# Minibinder variants against a DUF3052 domain-containing protein

The starting design was a 64-residue minibinder directed at a DUF3052 domain-containing protein. All structures and binding changes here were predicted by computation, and none was measured.

Target: MSTSASERDMQDSASTPLDFQRGQYVQEIGYDEDVDFDLRESIEEVLEEELADDDVDDVFDAIIMWWRADDPDLTDAIVDAQTTLSTGGIIWLLTPKPNRDGHIRPADISDAAPTAGMHVTSTVSAAPDWSGYRLVGKKNYG

Starting design: QPFFGPFEFDDEALEDNGEEIEEEYYRYLQRRQQGELDENDEDIYRFLRAAYYNYLQYRAAAAQ

The binder's N-terminal loop lay along a target strand, with Glu8 and Asp10 pairing backbone to backbone with the target's Thr121 to Thr123 stretch. Its first helix presented acidic side chains to target Lys97 and Arg105, and rested Ala13 against the strand and Ile21 against target Pro106. Its second helix reached target Ser110, Asp111, Pro114 and Val120.

## Design 1: Phe7Leu

With Phe7Leu, predicted binding improved. In the binder's N-terminal loop, Phe7 had touched target Thr121, whereas leucine also reached Val120, perhaps because a branched side chain fitted the strand more closely. Binder Phe4 and Leu48 gained contacts with target Tyr141 and Ala107, respectively, although Glu24 lost its salt bridge to target Arg105. This became the running best.

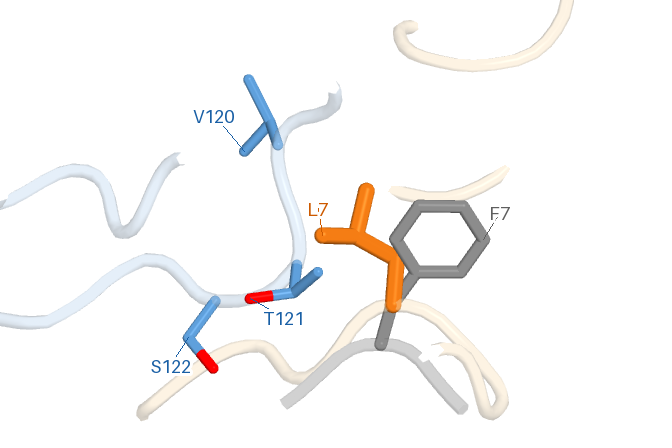
Phe7Leu beside target Val120, Thr121 and Ser122, with the old side chain gray, the new one orange and target residues blue. Dashes in these pictures mark polar contacts in a single prediction; only those that persist from model to model count as bonds in the text.

## Design 2: Leu48Phe

The modeled complex suggested that Leu48Phe, versus the running best, loosened binding. Leu48, in the second helix, had rested on target Ala107. The ring met Pro106 and Ser110 instead, and the binder shifted, possibly to accommodate its bulk. New salt bridges formed to target Arg105, but binder Phe4, Leu7 and Ile21 lost nonpolar contacts. Leu48 was kept.

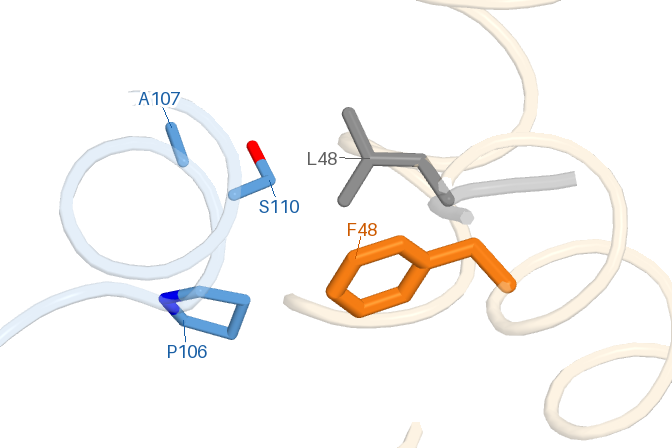
Leu48Phe near target Pro106, Ala107 and Ser110.

## Design 3: Glu12Val

Once Glu12Val was introduced, the binder was predicted to bind far more loosely. Glu12, in the first helix, had lain against target Ser125. The variant could not be placed reliably, so its contacts were unknown. Valine favors helices less than glutamate and may also have suited this polar spot poorly. The edit was dropped.

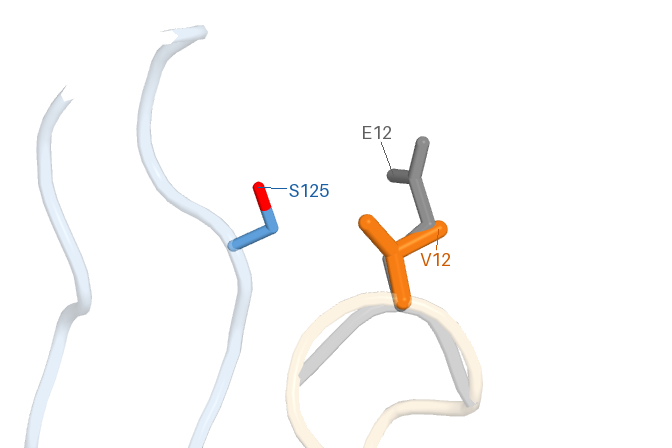
Glu12Val beside target Ser125.

## Design 4: Phe3Tyr and Leu48Tyr

With Phe3Tyr and Leu48Tyr, the binder was expected to bind much less tightly. In the running best, loop residue Phe3 had no stable target contact, while Leu48 touched target Ala107. No dependable complex emerged. A ring at position 48 may again have been too bulky, but the edits were not separated, and neither was kept.

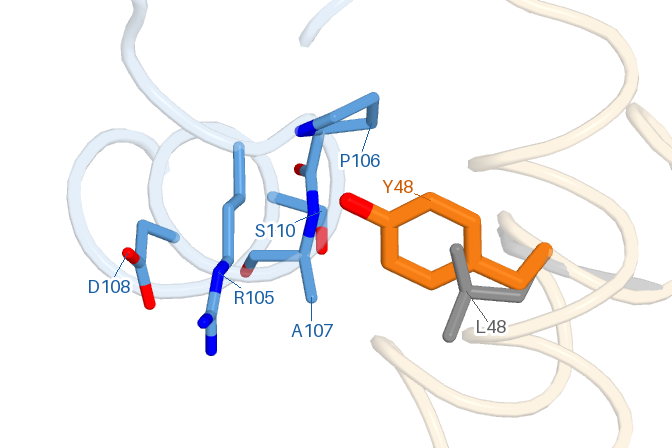
Leu48Tyr, laid onto the earlier design's pose, near target Pro106, Ala107 and Ser110.

## Design 5: Asp16Glu and Glu36Gln

With Asp16Glu and Glu36Gln, predicted binding weakened sharply. In the first helix, Glu16 preserved the salt bridge to target Lys97 but lacked aspartate's hydrogen bond to Ser125, and binder Ala13 lost touch with target Thr123. Loop position 36 had no lasting target contact in either form. The extra length at position 16 was therefore the likelier cause, though unproven. Both edits were discarded.

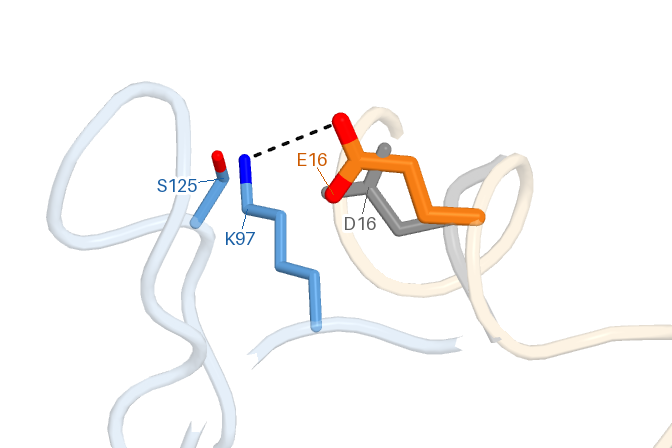
Asp16Glu beside target Lys97 and Ser125.

## Design 6: Ala13Glu

Modeling suggested that Ala13Glu greatly loosened binding relative to the running best. Alanine's methyl group had nestled against target Thr123 and Val124. Glutamate kept Val124 and hydrogen-bonded to target Ser131, but gave up Thr123. The new bond probably could not repay the cost of fitting a long, charged group into a close space. Ala13 stayed.

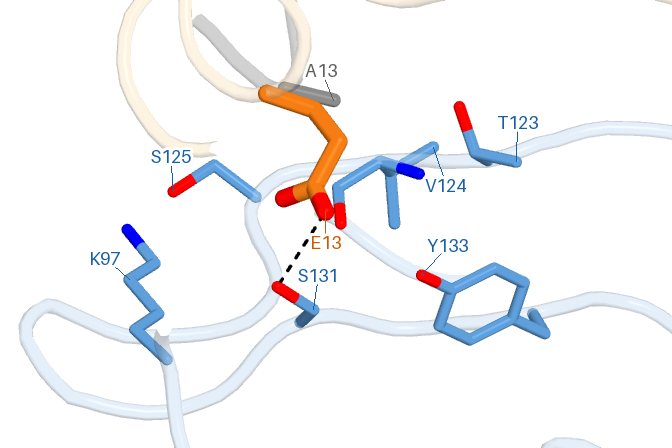
Ala13Glu among target Thr123, Val124 and Ser131.

## Design 7: Asp16Gly and Glu24Asp

Once Asp16Gly and Glu24Asp were made, the binder was predicted to hold the target far more loosely. Asp16 had engaged target Lys97 and Ser125, and Glu24 had hydrogen-bonded to the backbone of target Ala107. The variant's placement was uncertain. Glycine removed a carboxylate and may have destabilized the first helix, while aspartate shortened the reach at position 24. The pair was set aside.

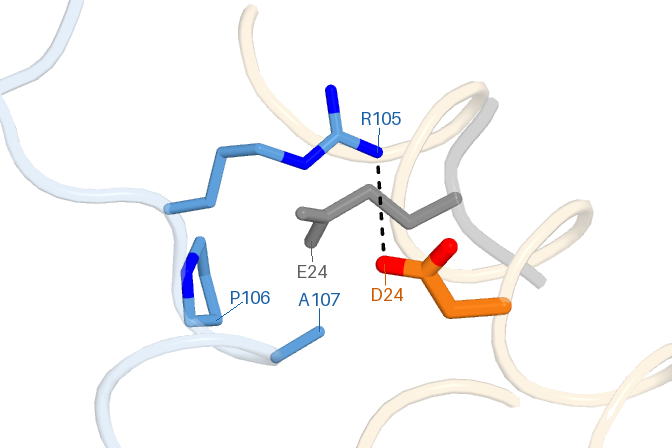
Glu24Asp near target Arg105, Pro106 and Ala107.

## Design 8: Asp16Glu and Asn17Gln

With Asp16Glu and Asn17Gln, the binder was expected to bind much less tightly. Asp16 had paired with target Lys97, and Asn17 had touched target Pro98. Each edit added a methylene while preserving the functional group, which suggested that length mattered here, although no reliable structure showed how. Neither was retained.

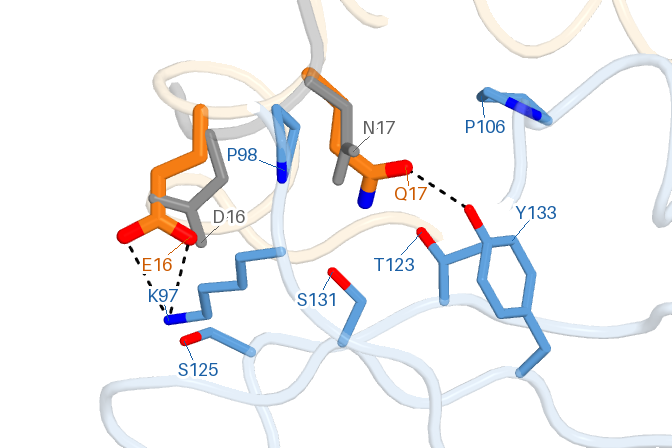
Asp16Glu and Asn17Gln near target Lys97, Pro98, Ser125 and Ser131.

## Design 9: Asp10Val

With Asp10Val, computed binding weakened greatly. Just ahead of the first helix, Asp10 had paired with the backbone of target Thr123, touched Val124 and hydrogen-bonded to the backbone of Ser125. Valine's side chain cannot make that last bond, which may explain why the variant found no well-defined position. Asp10 remained.

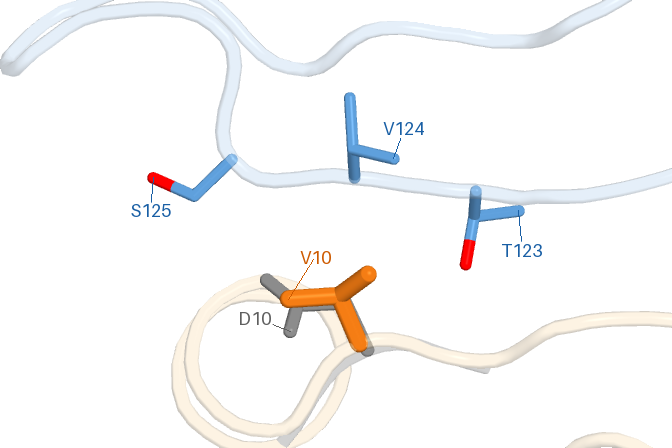
Asp10Val beside target Thr123, Val124 and Ser125.

## Design 10: Phe4Trp and Phe9Leu

The modeled complex suggested that Phe4Trp with Phe9Leu loosened binding substantially. In the N-terminal loop, Phe4 had leaned on target Tyr141, whereas tryptophan found no consistent partner. Leu9 still touched target Thr123, though perhaps less fully than the ring had. Either edit could have been responsible, and both were dropped.

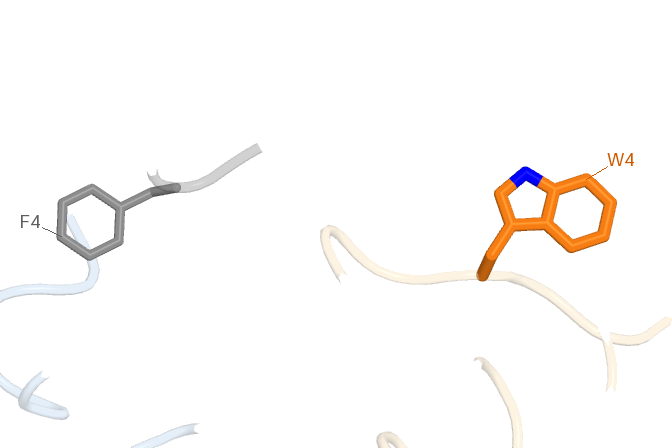
Phe4Trp, with the old binder laid onto the new pose and no target residue near enough to draw.

## Design 11: Leu48Val

Once Leu48Val was in place, the binder was predicted to bind far more loosely. Valine only grazed target Ala107, where leucine had sat, and binder Ile21 lost contact with target Pro106. Taken with the aromatic variants, this suggested that position 48 needed leucine's reach without a ring's bulk. The running best was unchanged.

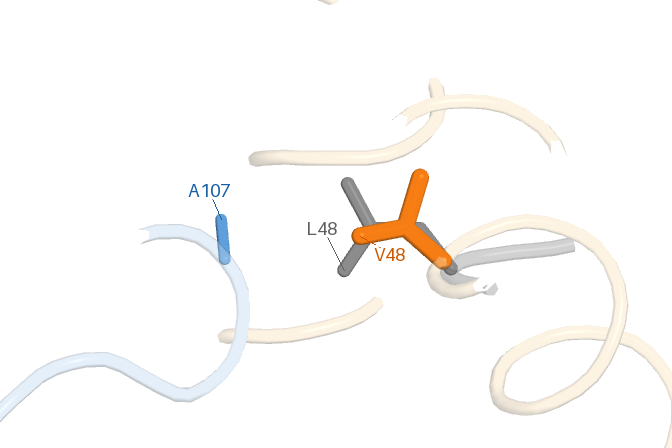
Leu48Val beside target Ala107.

## Design 12: Asp10Met and Asn17Ile

With Asp10Met and Asn17Ile, the binder was expected to bind much less tightly. Met10 kept the backbone pairing with target Thr123 and the contact with Val124, but lost the hydrogen bond to Ser125. Ile17 still touched target Pro98, while binder Phe4 left target Tyr141. The result fitted a need for aspartate at position 10, though Asn17Ile may have contributed. Neither edit was kept.

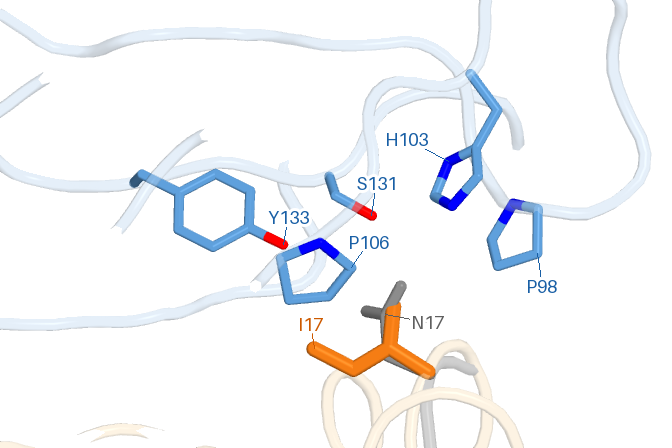
Asn17Ile near target Pro98, Pro106 and Ser131.

## Design 13: Leu7His and Asn40Tyr

With Leu7His and Asn40Tyr, predicted binding fell steeply. Leu7 had covered target Val120 and Thr121, and Asn40, in the second helix, had hydrogen-bonded to target Asp111. Histidine's polarity or tyrosine's bulk might have disturbed these contacts, but the complex was too uncertain to tell. Both edits were discarded.

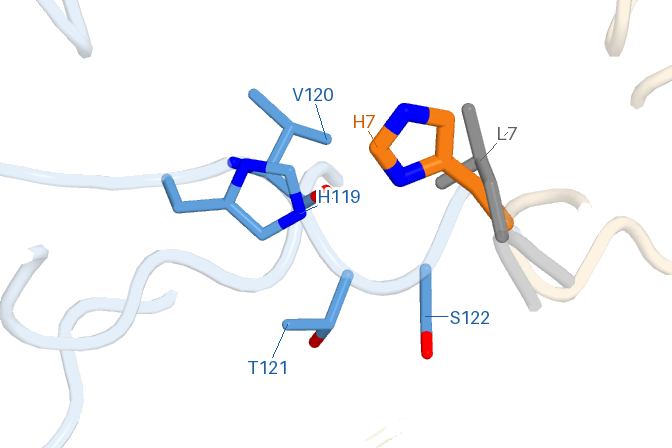
Leu7His along target His119, Val120, Thr121 and Ser122.

## Design 14: Leu7Tyr and Ile44Val

The modeled complex suggested that Leu7Tyr with Ile44Val tightened binding. Tyr7 only brushed target Val120 and Thr121, but binder Gln1 regained a backbone hydrogen bond to target His119, and Phe3 settled against target His119 and Thr121. In the second helix, Val44 kept isoleucine's contacts with target Ala107 and Asp111 and added Ser110. The smaller residue may have seated the helix better, or the loop may have rearranged favorably. Both edits entered the running best, with their shares unresolved.

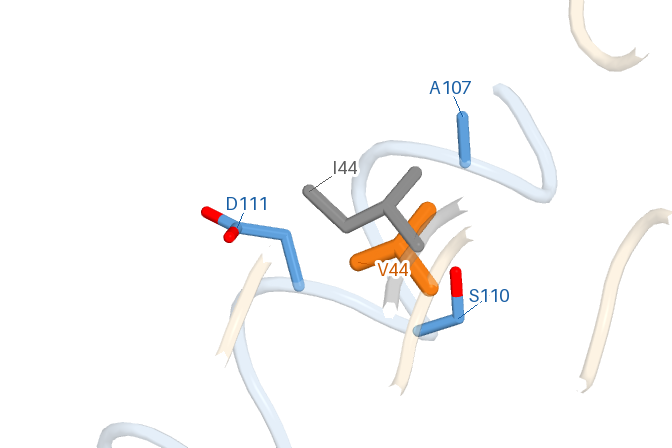
Ile44Val beside target Ala107, Ser110 and Asp111.

## Design 15: Ala13Val

Once Ala13Val was introduced, the binder was predicted to bind far more loosely. Valine touched target Thr123 and Val124, as alanine had. Binder Tyr7, Glu8 and Asp10 gained strand contacts, while Gln1, Phe3 and Asp16 lost contacts with target His119, Thr121 and Lys97, respectively. This exchange did not clearly explain so large a drop, but, as with glutamate, crowding was plausible. Ala13 stayed.

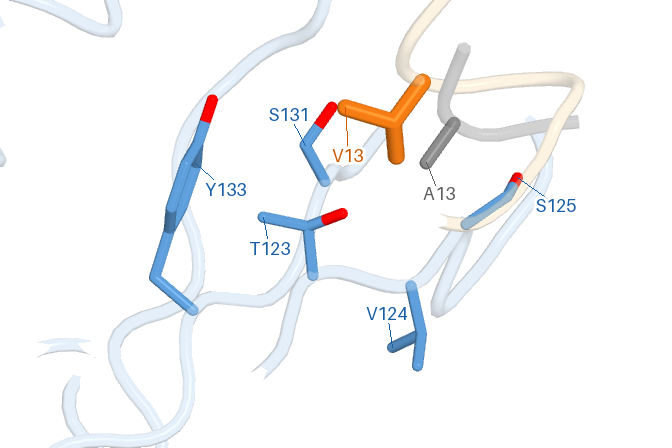
Ala13Val among target Thr123, Val124, Ser131 and Tyr133.

## Design 16: Ile21Gly

With Ile21Gly, the binder was expected to bind much less tightly. Glycine removed the nonpolar contact with target Pro106 and probably made the first helix more flexible. Binder Glu23 also lost its salt bridge to target Arg105, and Gln1 its hydrogen bond to target His119. Ile21 was retained.

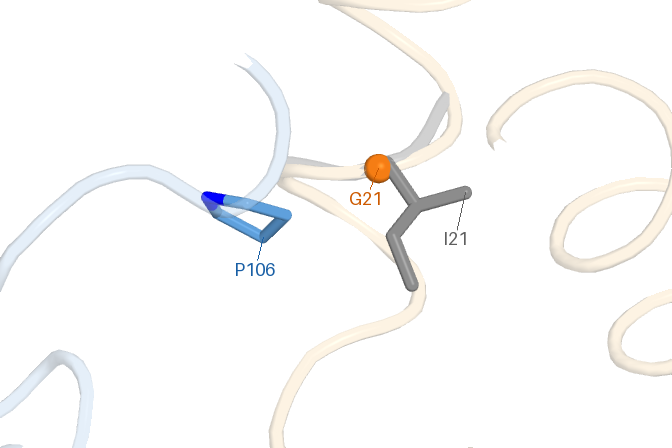
Ile21Gly beside target Pro106.

## Design 17: Glu24Asp

With Glu24Asp, predicted binding improved. Aspartate no longer lay against target Arg105 but kept the salt bridge to it and the contact with Ala107, while binder Phe47 gained target Pro106. The shorter acid may have let the helices settle closer to the target. This became the running best, and it pointed to Asp16Gly as the likelier liability in design 7, although the backgrounds differed.

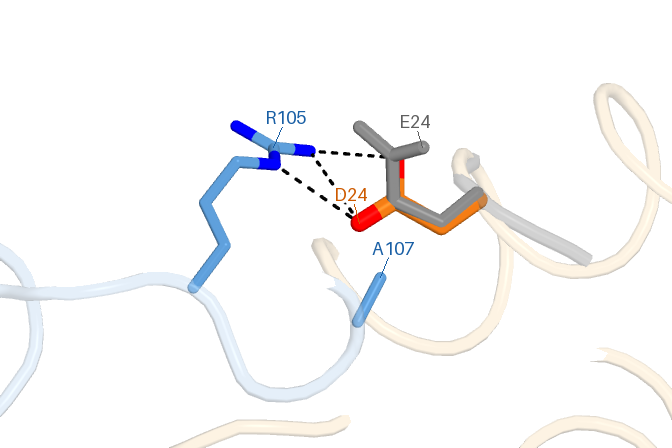
Glu24Asp beside target Arg105 and Ala107.

## Design 18: Phe9Tyr

Modeling suggested that Phe9Tyr greatly loosened binding compared with the running best. Either ring at this loop position touched target Thr123, and elsewhere binder Asn40 lost contact with target Pro114. The contacts did not account for the size of the effect, though burying an unpaired hydroxyl was one possible cost. Phe9 was kept.

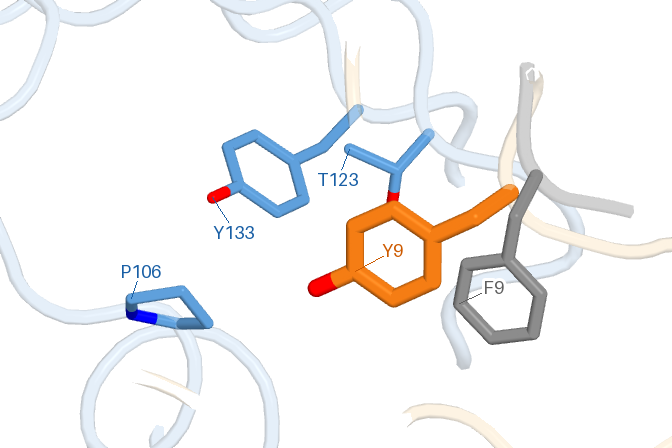
Phe9Tyr near target Pro106, Thr123 and Tyr133.

## The best design overall

Design 17 ranked highest, with predicted binding far better than the start's. It differed from the start by Phe7Tyr, Glu24Asp and Ile44Val.

Final design: QPFFGPYEFDDEALEDNGEEIEEDYYRYLQRRQQGELDENDEDVYRFLRAAYYNYLQYRAAAAQ

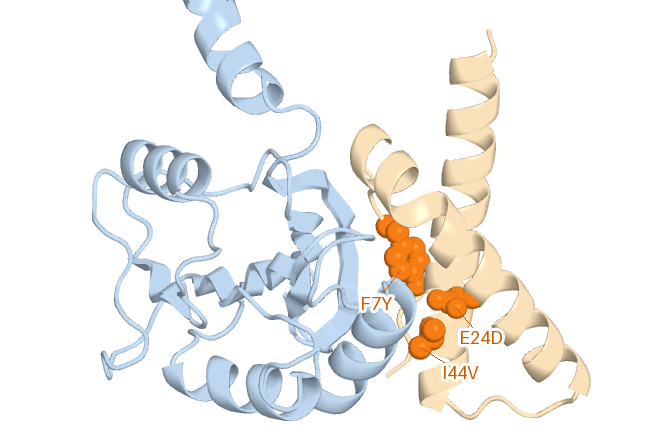
The final complex, with the target pale blue, the binder pale orange and the changed side chains Tyr7, Asp24 and Val44 as orange spheres.

## What this target wants from a binder

The predictions favored a loop that paired with the target strand through the backbones of binder positions 8 and 10. Phenylalanine suited position 9, aspartate at 10 could hydrogen-bond to target Ser125, and a small alanine at 13 fitted against target Thr123 and Val124.

Along the first helix, they favored acids facing the target's basic residues: Glu12 and Asp16 toward Lys97, and Glu20, Glu23 and a short Asp24 toward Arg105. Nonpolar contact around target Pro106 and Ala107 came from binder Ile21, Val44, Phe47 and Leu48. Position 7 was more permissive, with leucine preferred to phenylalanine, and tyrosine favored in combination with Val44.

The predictions argued against enlarging binder Ala13, replacing Asp10 or Glu12 with nonpolar residues, adding a hydroxyl to Phe9, stripping Ile21 of its side chain, or making Leu48 shorter or aromatic. Every design that altered Asp16 also fared much worse, although each carried a second edit.